The binder covers a patch of strands and loops on a DUF2147 domain-containing protein from Robiginitomaculum sp., where lysines border a hydrophobic hairpin. All structures and changes in binding here come from computation, not experiment.

Target: MNSFSGNKNMRIQILLTAFAACWIAAPVHASDINVVGLWLTADGSAHVDIADCGDGTPCGTVVWVDPNQPGTGTDDNNPDPELKGQSIVGSKMLWGFKPNSEKWGSGKIYDARDGKTYKSKLKLTEDGKLNVKGCVGPFCKTLVWTRVAAE

Starting binder, the first running best: DEELERFVDRLMELYRENREERKRVVKEYLGENPEYDVDEEVSIEEFDELADEIREVMLRWLRRL

Folding the sequences together gives this model.
């Protein structure tokens, strides 16, 4: 017997009305950080992993240094005596950024070579590179980092 | 190295007086170098607080030449 028994338009109608109100309180999506990823520094001396600090802003950690670089791989110039001599690999390099249109501004970049922290800005370029600016007062230097291919 | 120090000292003196002259002096010394600029705006008070550090960093960053 062919049970063509009035396959009702049994829309699962119930499910649509339950969630309408929840979207009014939907949080801003804090994880849209365009600069996240693994980056090669301009001179090729390090890899920096940029990830969410936990507040929707980028933080950068050094995860590799070129073993052929001169030096000891330790942060010998850090002015904080509790950090002086720490491994450069695993150390924080970028933090404290705020969104500024399509860019990240008002951040910090630490340079272990001179032990100084500079005011920083980050901008993802249209060709997928990263402009990393470091400033002291009005004087700024911009370096270009490139993505490291994922394995 | 003496030319670099004169450039840096001149730029530090010009900061308080003329923004456009600072940009011109940087362009004269560095040419069409996209790596460096003096475009960040800071107050005179902030500049004066940082003056020794600004000079030190400029000399260090540019001395590699």
């Amino acid at each position: 017997m062919n049970s063509f028994s009035g396959n009702k338009n049994m829309r699962i109608q119930i499910l649509l009305t339950a969630f309408a109100a929840c979207w009014i309180a939907a949080p801003v999506h804090a994880s849209d950080i365009n600069v996240v990823g693994l980056w090669l520094t301009a001179d090729g001396s390090a890899h920096v992993d940029i990830a969410d600090c936990g507040d929707g802003t980028p933080c950068g950690t050094v995860v590799w240094v070129d073993p052929n670089q001169p030096g000891t791989g330790t942060d010998d110039n850090n002015p904080d005596p509790e950090l002086k001599g720490q491994s450069i690999v695993g150390s924080k390099m970028l933090w404290g950024f705020k969104p500024n249109s399509e860019k990240w501004g008002s951040g910090k970049i630490y340079d272990a070579r001179d032990g100084k922290t500079y005011k920083s800005k980050l901008k993802l370029t249209e060709d997928g590179k990263l402009n990393v600016k470091g400033c002291v007062g009005p004087f700024c230097k911009t370096l270009v980092w490139t993505r490291v291919a994922a394995e | 190295d003496e030319e670099l120090e004169r450039f840096v000292d001149r730029l530090m003196e010009l900061y308080r007086e003329n923004r456009e002259e600072r940009k011109r002096v940087v362009k004269e010394y560095l040419g069409e170098n996209p790596e460096y600029d003096v475009d960040e705006e800071v107050s005179i008070e902030e500049f004066d607080e940082l003056a020794d550090e600004i000079r030190e960093v400029m000399l260090r960053w540019l001395r590699r030449l």

The minibinder has 65 residues, so every residue numbered above 100 below belongs to the target, and the rest to the binder.

Problem. In helix 3, F47 rests on P138 and L50 grazes G137. How does F47M/L50Y fare?

Solution. Predicted affinity decreases sharply. M47 still meets P138, but Y50 finds no steady contact, and E53 and E56 lose V136 and K116, respectively. The new side chains may fit the hairpin's tip poorly.

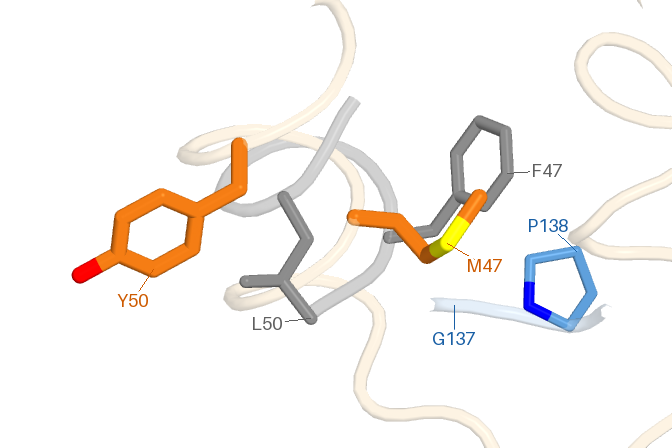
F47M/L50Y near G137 and P138, with old side chains gray, new ones orange and target residues blue. Here and below, any dashes link polar atoms that lie close in one sampled model; the text goes by what most predictions agree on, which may be fewer bonds.

Problem. Further along helix 3, E53 touches V136, and I54 touches V136 and G137. What follows from E53D/I54Y?

Solution. The variant underperforms badly in silico. D53 loses contact, Y54 keeps only V136, and the binder shifts position. Aspartate may be too short here, or tyrosine too bulky.

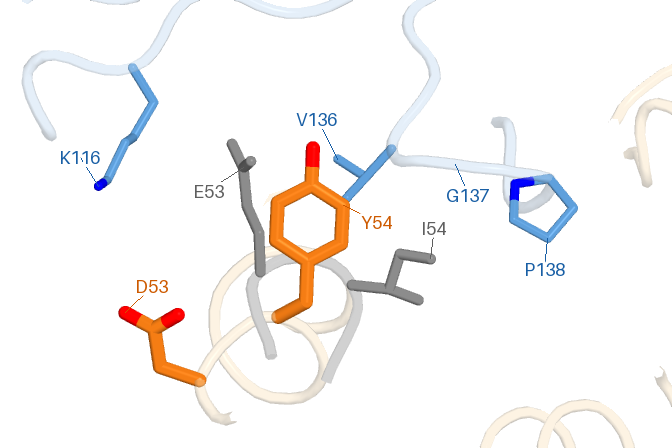
E53D/I54Y with K116, V136, G137 and P138.

Problem. E13, in helix 1, has no steady target contact, and L50 only brushes G137. What does E13R/L50M do?

Solution. It is superior by the score and becomes the running best. M50 lies against V136 and G137, although the E56–K116 salt bridge goes. Methionine's flexible reach is a plausible cause, but R13, still without contact, could also contribute.

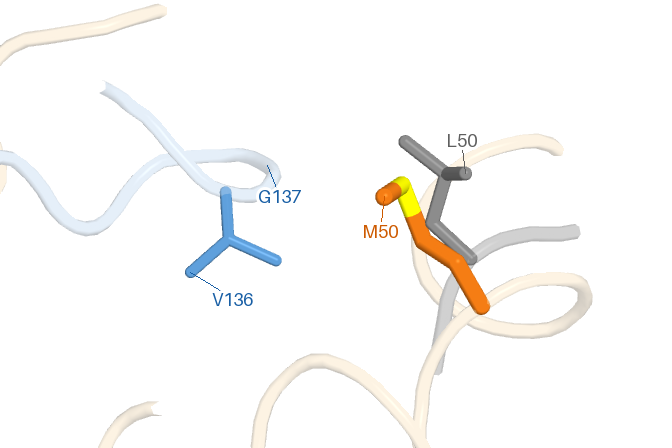
L50M beside V136 and G137.

Problem. Y36, on the binder's strand, contacts F139 and K141, while M50 covers V136 and G137. How does Y36F/M50Q compare?

Solution. Predicted affinity decreases. F36 retains only F139, and Q50 hardly reaches G137. A polar amide probably suits this nonpolar spot less well, though losing K141 may matter too.

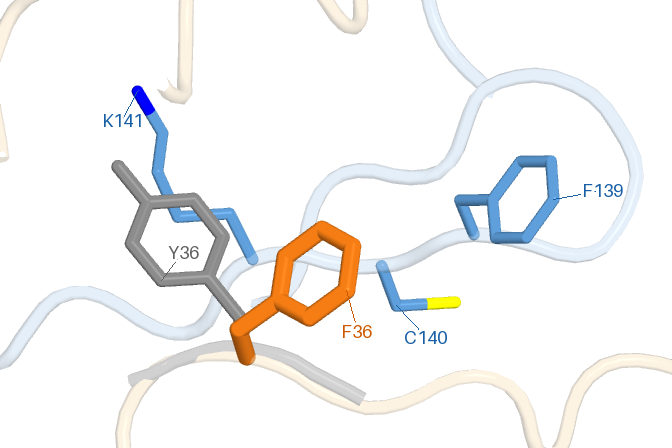
Y36F with F139, C140 and K141.

Problem. V26, in helix 2, lacks steady contact, whereas M50 meets V136 and G137. What about V26I/M50L?

Solution. This variant underperforms in silico. I26 gains nothing, and the restored leucine again only skims G137. That supports methionine at 50, without excluding a cost from V26I.

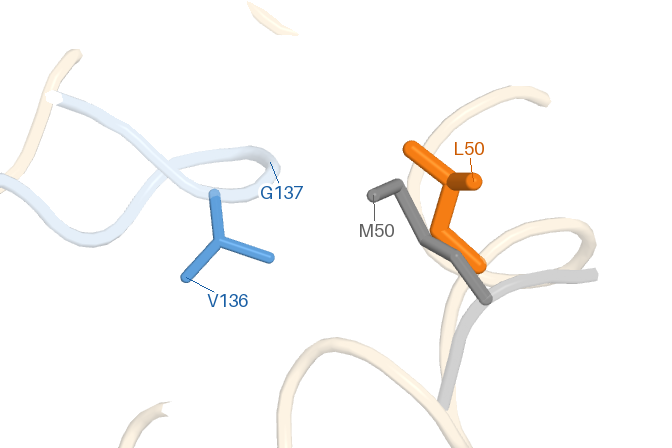
M50L beside V136 and G137.

Problem. Y36 leans on F139 and K141, and R64, near the end of helix 3, has no steady partner. What comes of Y36L/R64E?

Solution. Predicted affinity increases, and both swaps join the running best. L36 keeps K141, and E64 forms a salt bridge with that lysine. Elsewhere, L11 gains F139, M58 gains V136 and D39 gains a backbone hydrogen bond to K121. Replacing a positive charge with a negative one near K141 likely helps, though neither swap is tested alone.

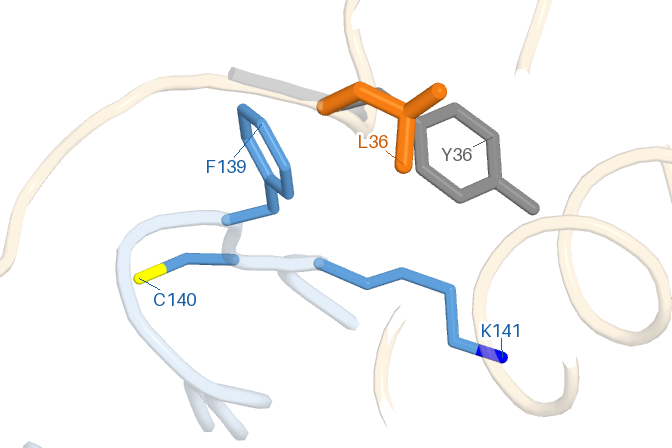
Y36L with F139, C140 and K141.

Problem. F47 now covers P138 and F139, while D52, also in helix 3, makes no steady contact. How does F47N/D52P perform?

Solution. It is far inferior by the score. Neither new residue holds the target, and D39 loses K133 and its hydrogen bond to K121. Asparagine removes a broad nonpolar surface, and proline may disrupt the helix.

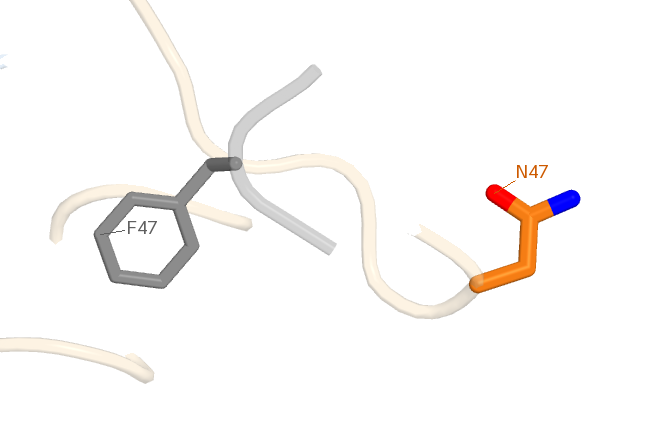
F47N, with the old binder laid onto the new pose and no target residue within drawing range.

Problem. Loop residue E35 shares a backbone hydrogen bond with T142, and I44, in helix 3, has no steady contact. What does E35P/I44V bring?

Solution. Predicted affinity decreases steeply. P35 only grazes C140, K141 and T142, V44 makes no contact, and L36 loses K141. The binder's strand seems to loosen, but either swap could be responsible.

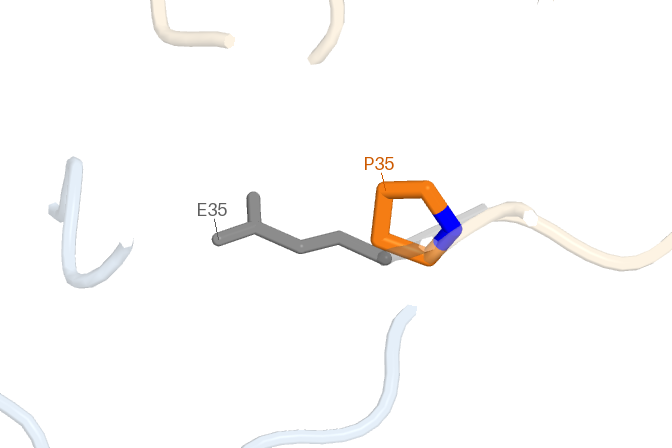
E35P, with the old binder overlaid on the new pose and no target residue near enough to draw.

Problem. F47 sits against P138 and F139, while its helix neighbours E49 and L59 lack steady contacts. What happens with F47N/E49R/L59I?

Solution. In silico, it underperforms by a wide margin. N47 scarcely meets P138, R49 and I59 add no contacts, and D39 loses its bonds to K121. The missing aromatic ring is again a suspect.

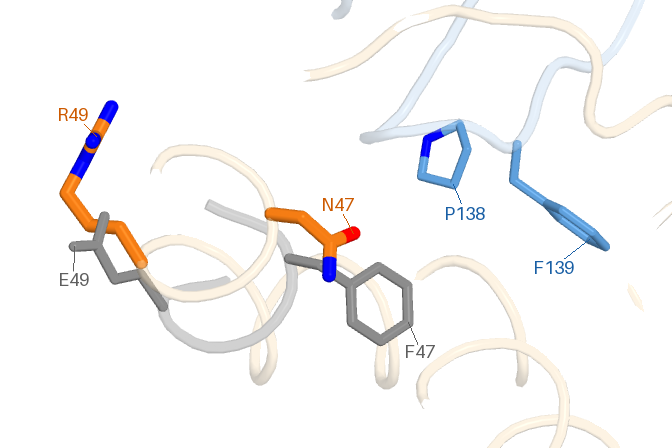
F47N/E49R with P138 and F139.

Problem. Loop residue R19 has no steady contact, unlike F47 on P138 and F139. Where does R19P/F47N land?

Solution. The variant is greatly inferior by the score. Neither P19 nor N47 engages the target, and the D37–K133 salt bridge disappears. Similar results with different companion swaps increasingly implicate F47N.

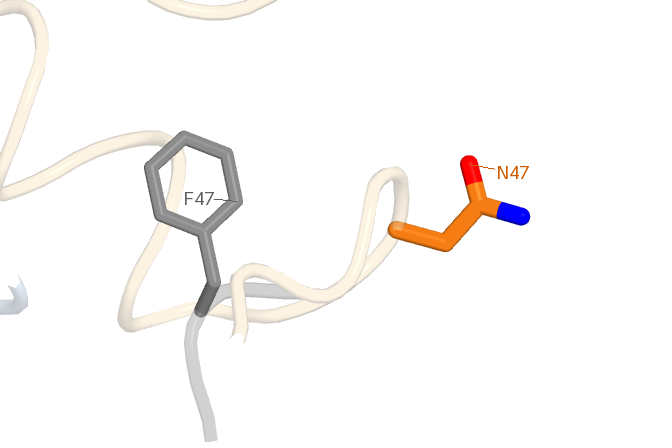
F47N, with the old binder superposed on the new pose and no target residue close enough to show.

Problem. M12, in helix 1, brushes F139, and E35 bonds to the backbone of T142. What is the effect of M12I/E35P?

Solution. Predicted affinity decreases greatly. P35 preserves the backbone bond, but I12 makes no contact, Y15 loses F139 and M58 loses V136. Beta-branched isoleucine may disturb how the helices sit around the hairpin.

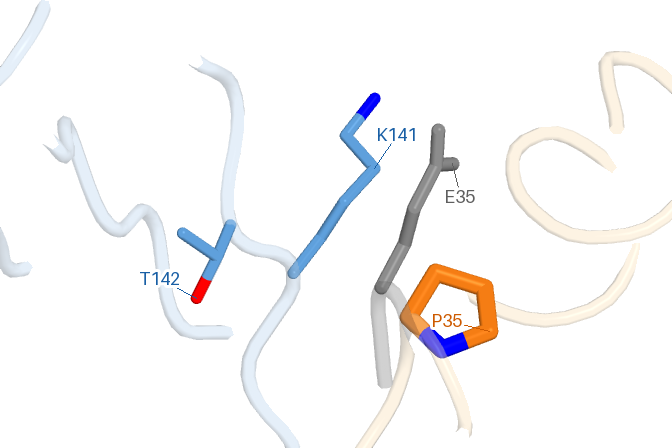
E35P beside K141 and T142.

Problem. Loop residue P34 and helical E49 have no steady contacts, while E35 pairs with T142. How does P34S/E35P/E49R do?

Solution. It outperforms the running best in silico, and all three swaps are kept. P35 holds T142, S34 and R49 stay unengaged, and E40 gains C140 and E53 gains V136. Both earlier E35P variants had consecutive prolines, so serine at 34 may relieve a constrained loop. E49R could also help by offsetting the binder's negative charge.

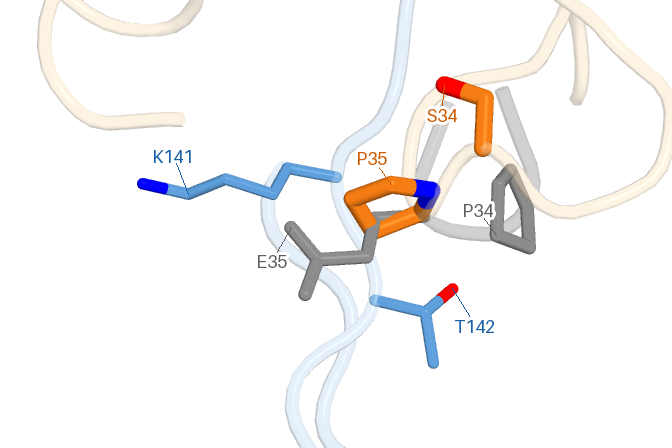
P34S/E35P beside K141 and T142.

Problem. Strand residue D37 forms a salt bridge with K133 and a backbone bond with C140. Loop residue V42 touches G137 and P138, and M58, in helix 3, touches V136 and F139. What does D37K/V42L/M58G yield?

Solution. By the score, it is much inferior. K37 loses both bonds, L42 and G58 keep only glancing contacts, and P35 releases T142. Repulsion from K133 and a cavity left by glycine are both plausible causes.

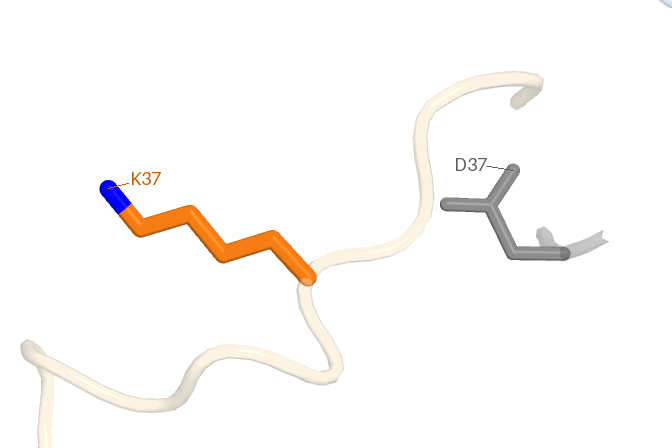
D37K, with the old binder placed on the new pose and no target residue in drawing range.

Problem. L11, in helix 1, contacts F139, V26 skims it, and R60, in helix 3, forms a salt bridge with D114. How about L11M/V26M/R60Y?

Solution. Predicted affinity decreases. M11 keeps F139, M26 loses it, and Y60 only brushes D114. Neutral tyrosine cannot replace the charge pair, which may explain part of the drop.

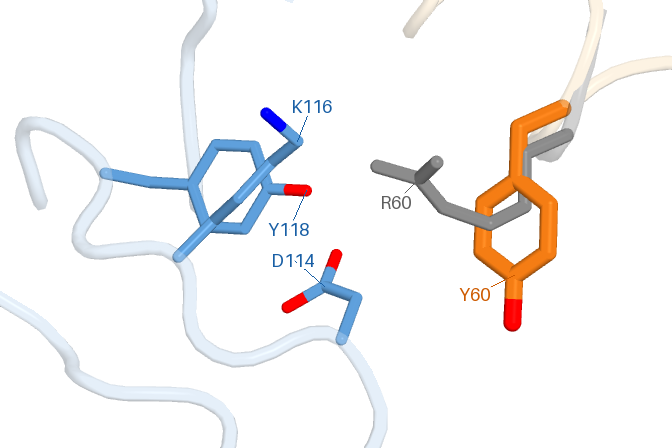
R60Y with D114, K116 and Y118.

Problem. F47 covers P138 and F139, and E53 touches V136 while pairing with K116. What results from F47N/E53K?

Solution. This variant underperforms heavily in silico. N47 just grazes P138, and K53 keeps V136 but loses the salt bridge. Like charges at 53 and 116 probably compound the loss of phenylalanine.

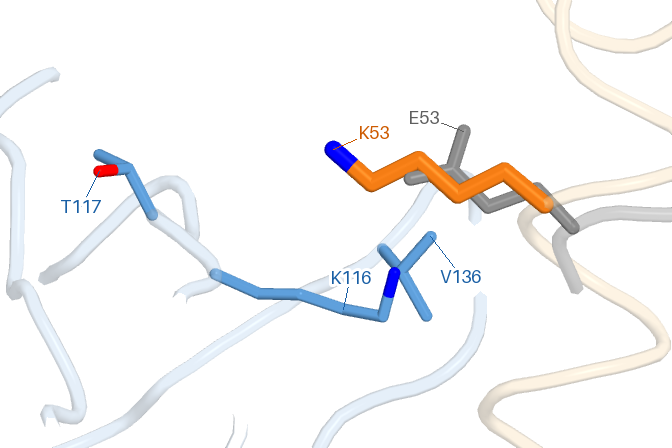
E53K with K116, T117 and V136.

Problem. Y15, in helix 1, lies against P138 and F139, and V57, in helix 3, meets K116, Y118 and V136. How does Y15T/V57L compare?

Solution. Predicted affinity decreases markedly. T15 hardly touches P138, L57 loses K116, and D39 loses its bonds to K121. Threonine is probably too small to cover the hairpin's tip, though leucine may also fit poorly.

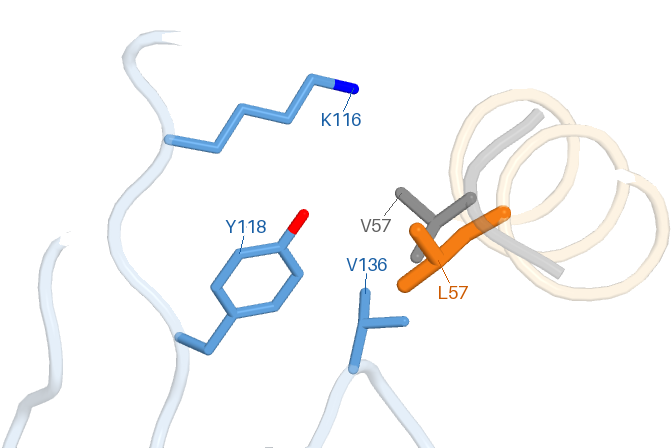
V57L with K116, Y118 and V136.

Problem. L11 contacts F139, M12 grazes it, and V57 meets K116, Y118 and V136. What does L11F/M12W/V57I do?

Solution. It is inferior by the score. I57 keeps all three partners, but F11, W12 and the unchanged Y15 all lose F139. The larger rings may crowd helix 1 out of position.

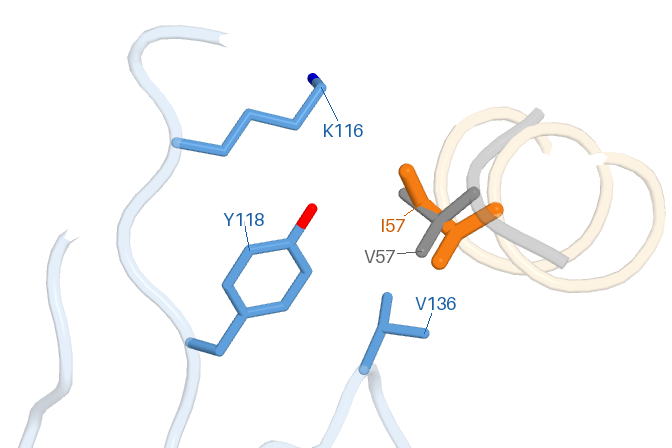
V57I with K116, Y118 and V136.

Problem. Loop residue D39 forms salt bridges with K121 and K133, makes backbone hydrogen bonds to K121 and P138, and touches C140. V57 meets K116, Y118 and V136. What follows from D39E/V57I?

Solution. The variant underperforms in silico. I57 retains its contacts and E39 most of its own, but the hydrogen bond to K121 goes, as do the D37–K133 salt bridge and E40's packing against K119 and K121. Glutamate's extra length may unsettle this network, although V57I is not cleared.

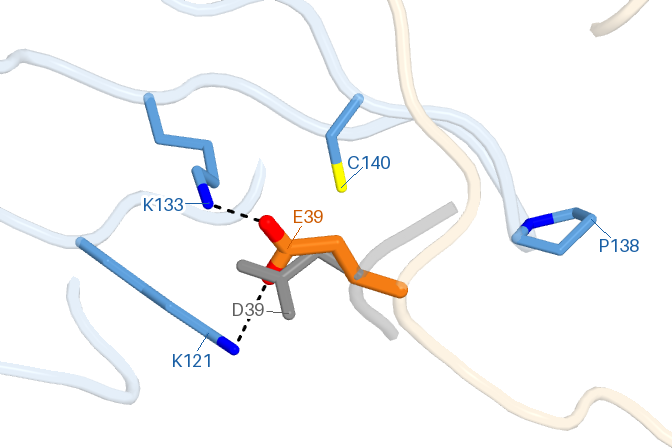
D39E with K121, K133, P138 and C140.

Problem. L11 rests against F139, and L36 against K141. How does L11A/L36Q fare?

Solution. Predicted affinity decreases substantially. A11 only skims F139, Q36 only skims F139, C140 and K141, and D39 and E40 lose some lysine contacts. Shrinking one leucine and making the other polar likely weakens packing beside the hairpin.

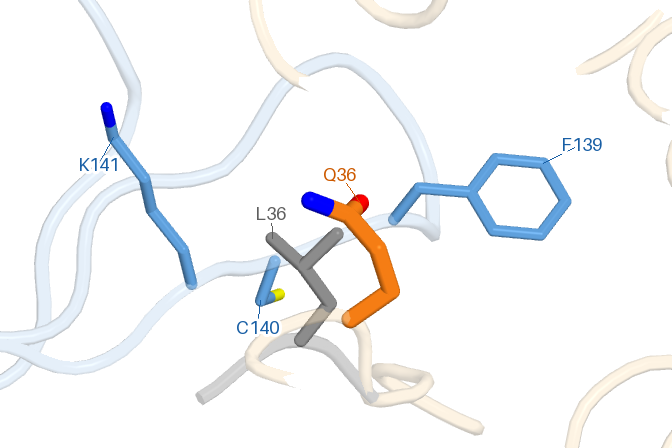
L36Q with F139, C140 and K141.

The best design overall carries E13R/P34S/E35P/Y36L/E49R/L50M/R64E and is far superior to the start by the score.

Final binder: DEELERFVDRLMRLYRENREERKRVVKEYLGENSPLDVDEEVSIEEFDRMADEIREVMLRWLREL

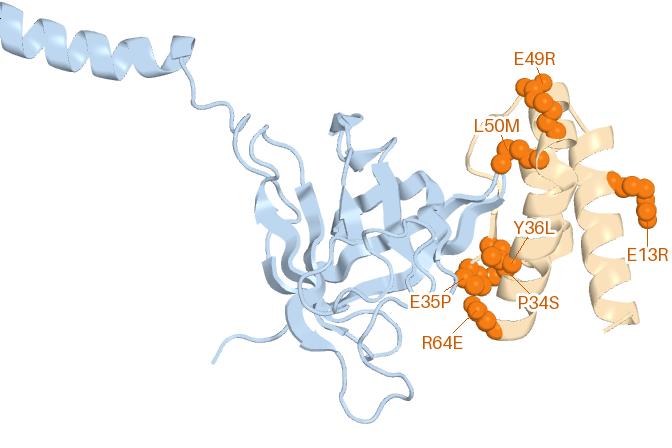
The final complex, with the target pale blue, the binder pale orange and side chains that differ from the start as orange spheres.

For this target, the predictions favor a nonpolar cradle around the hairpin from V136 to F139: aromatic rings at binder positions 15 and 47, leucine at 11, valine at 42, isoleucine at 54, and methionine at 50 and 58. V57 and W61 extend that surface to Y118. Backbone bonds from positions 35 and 37 to T142 and C140 align the binder's strand, with L36 against K141.

Around this core, they favor complementary charges: D37, D39 and E40 facing K119, K121 and K133, E53 facing K116, E64 facing K141, and R60 facing D114.

Since swaps always came in groups, individual assignments remain inferences. The predictions argue most consistently against asparagine at 47. They also discourage small or polar replacements in the cradle, oversized rings at 11, 12, 50 and 54, lysines opposite the target's lysines, and consecutive prolines at 34 and 35.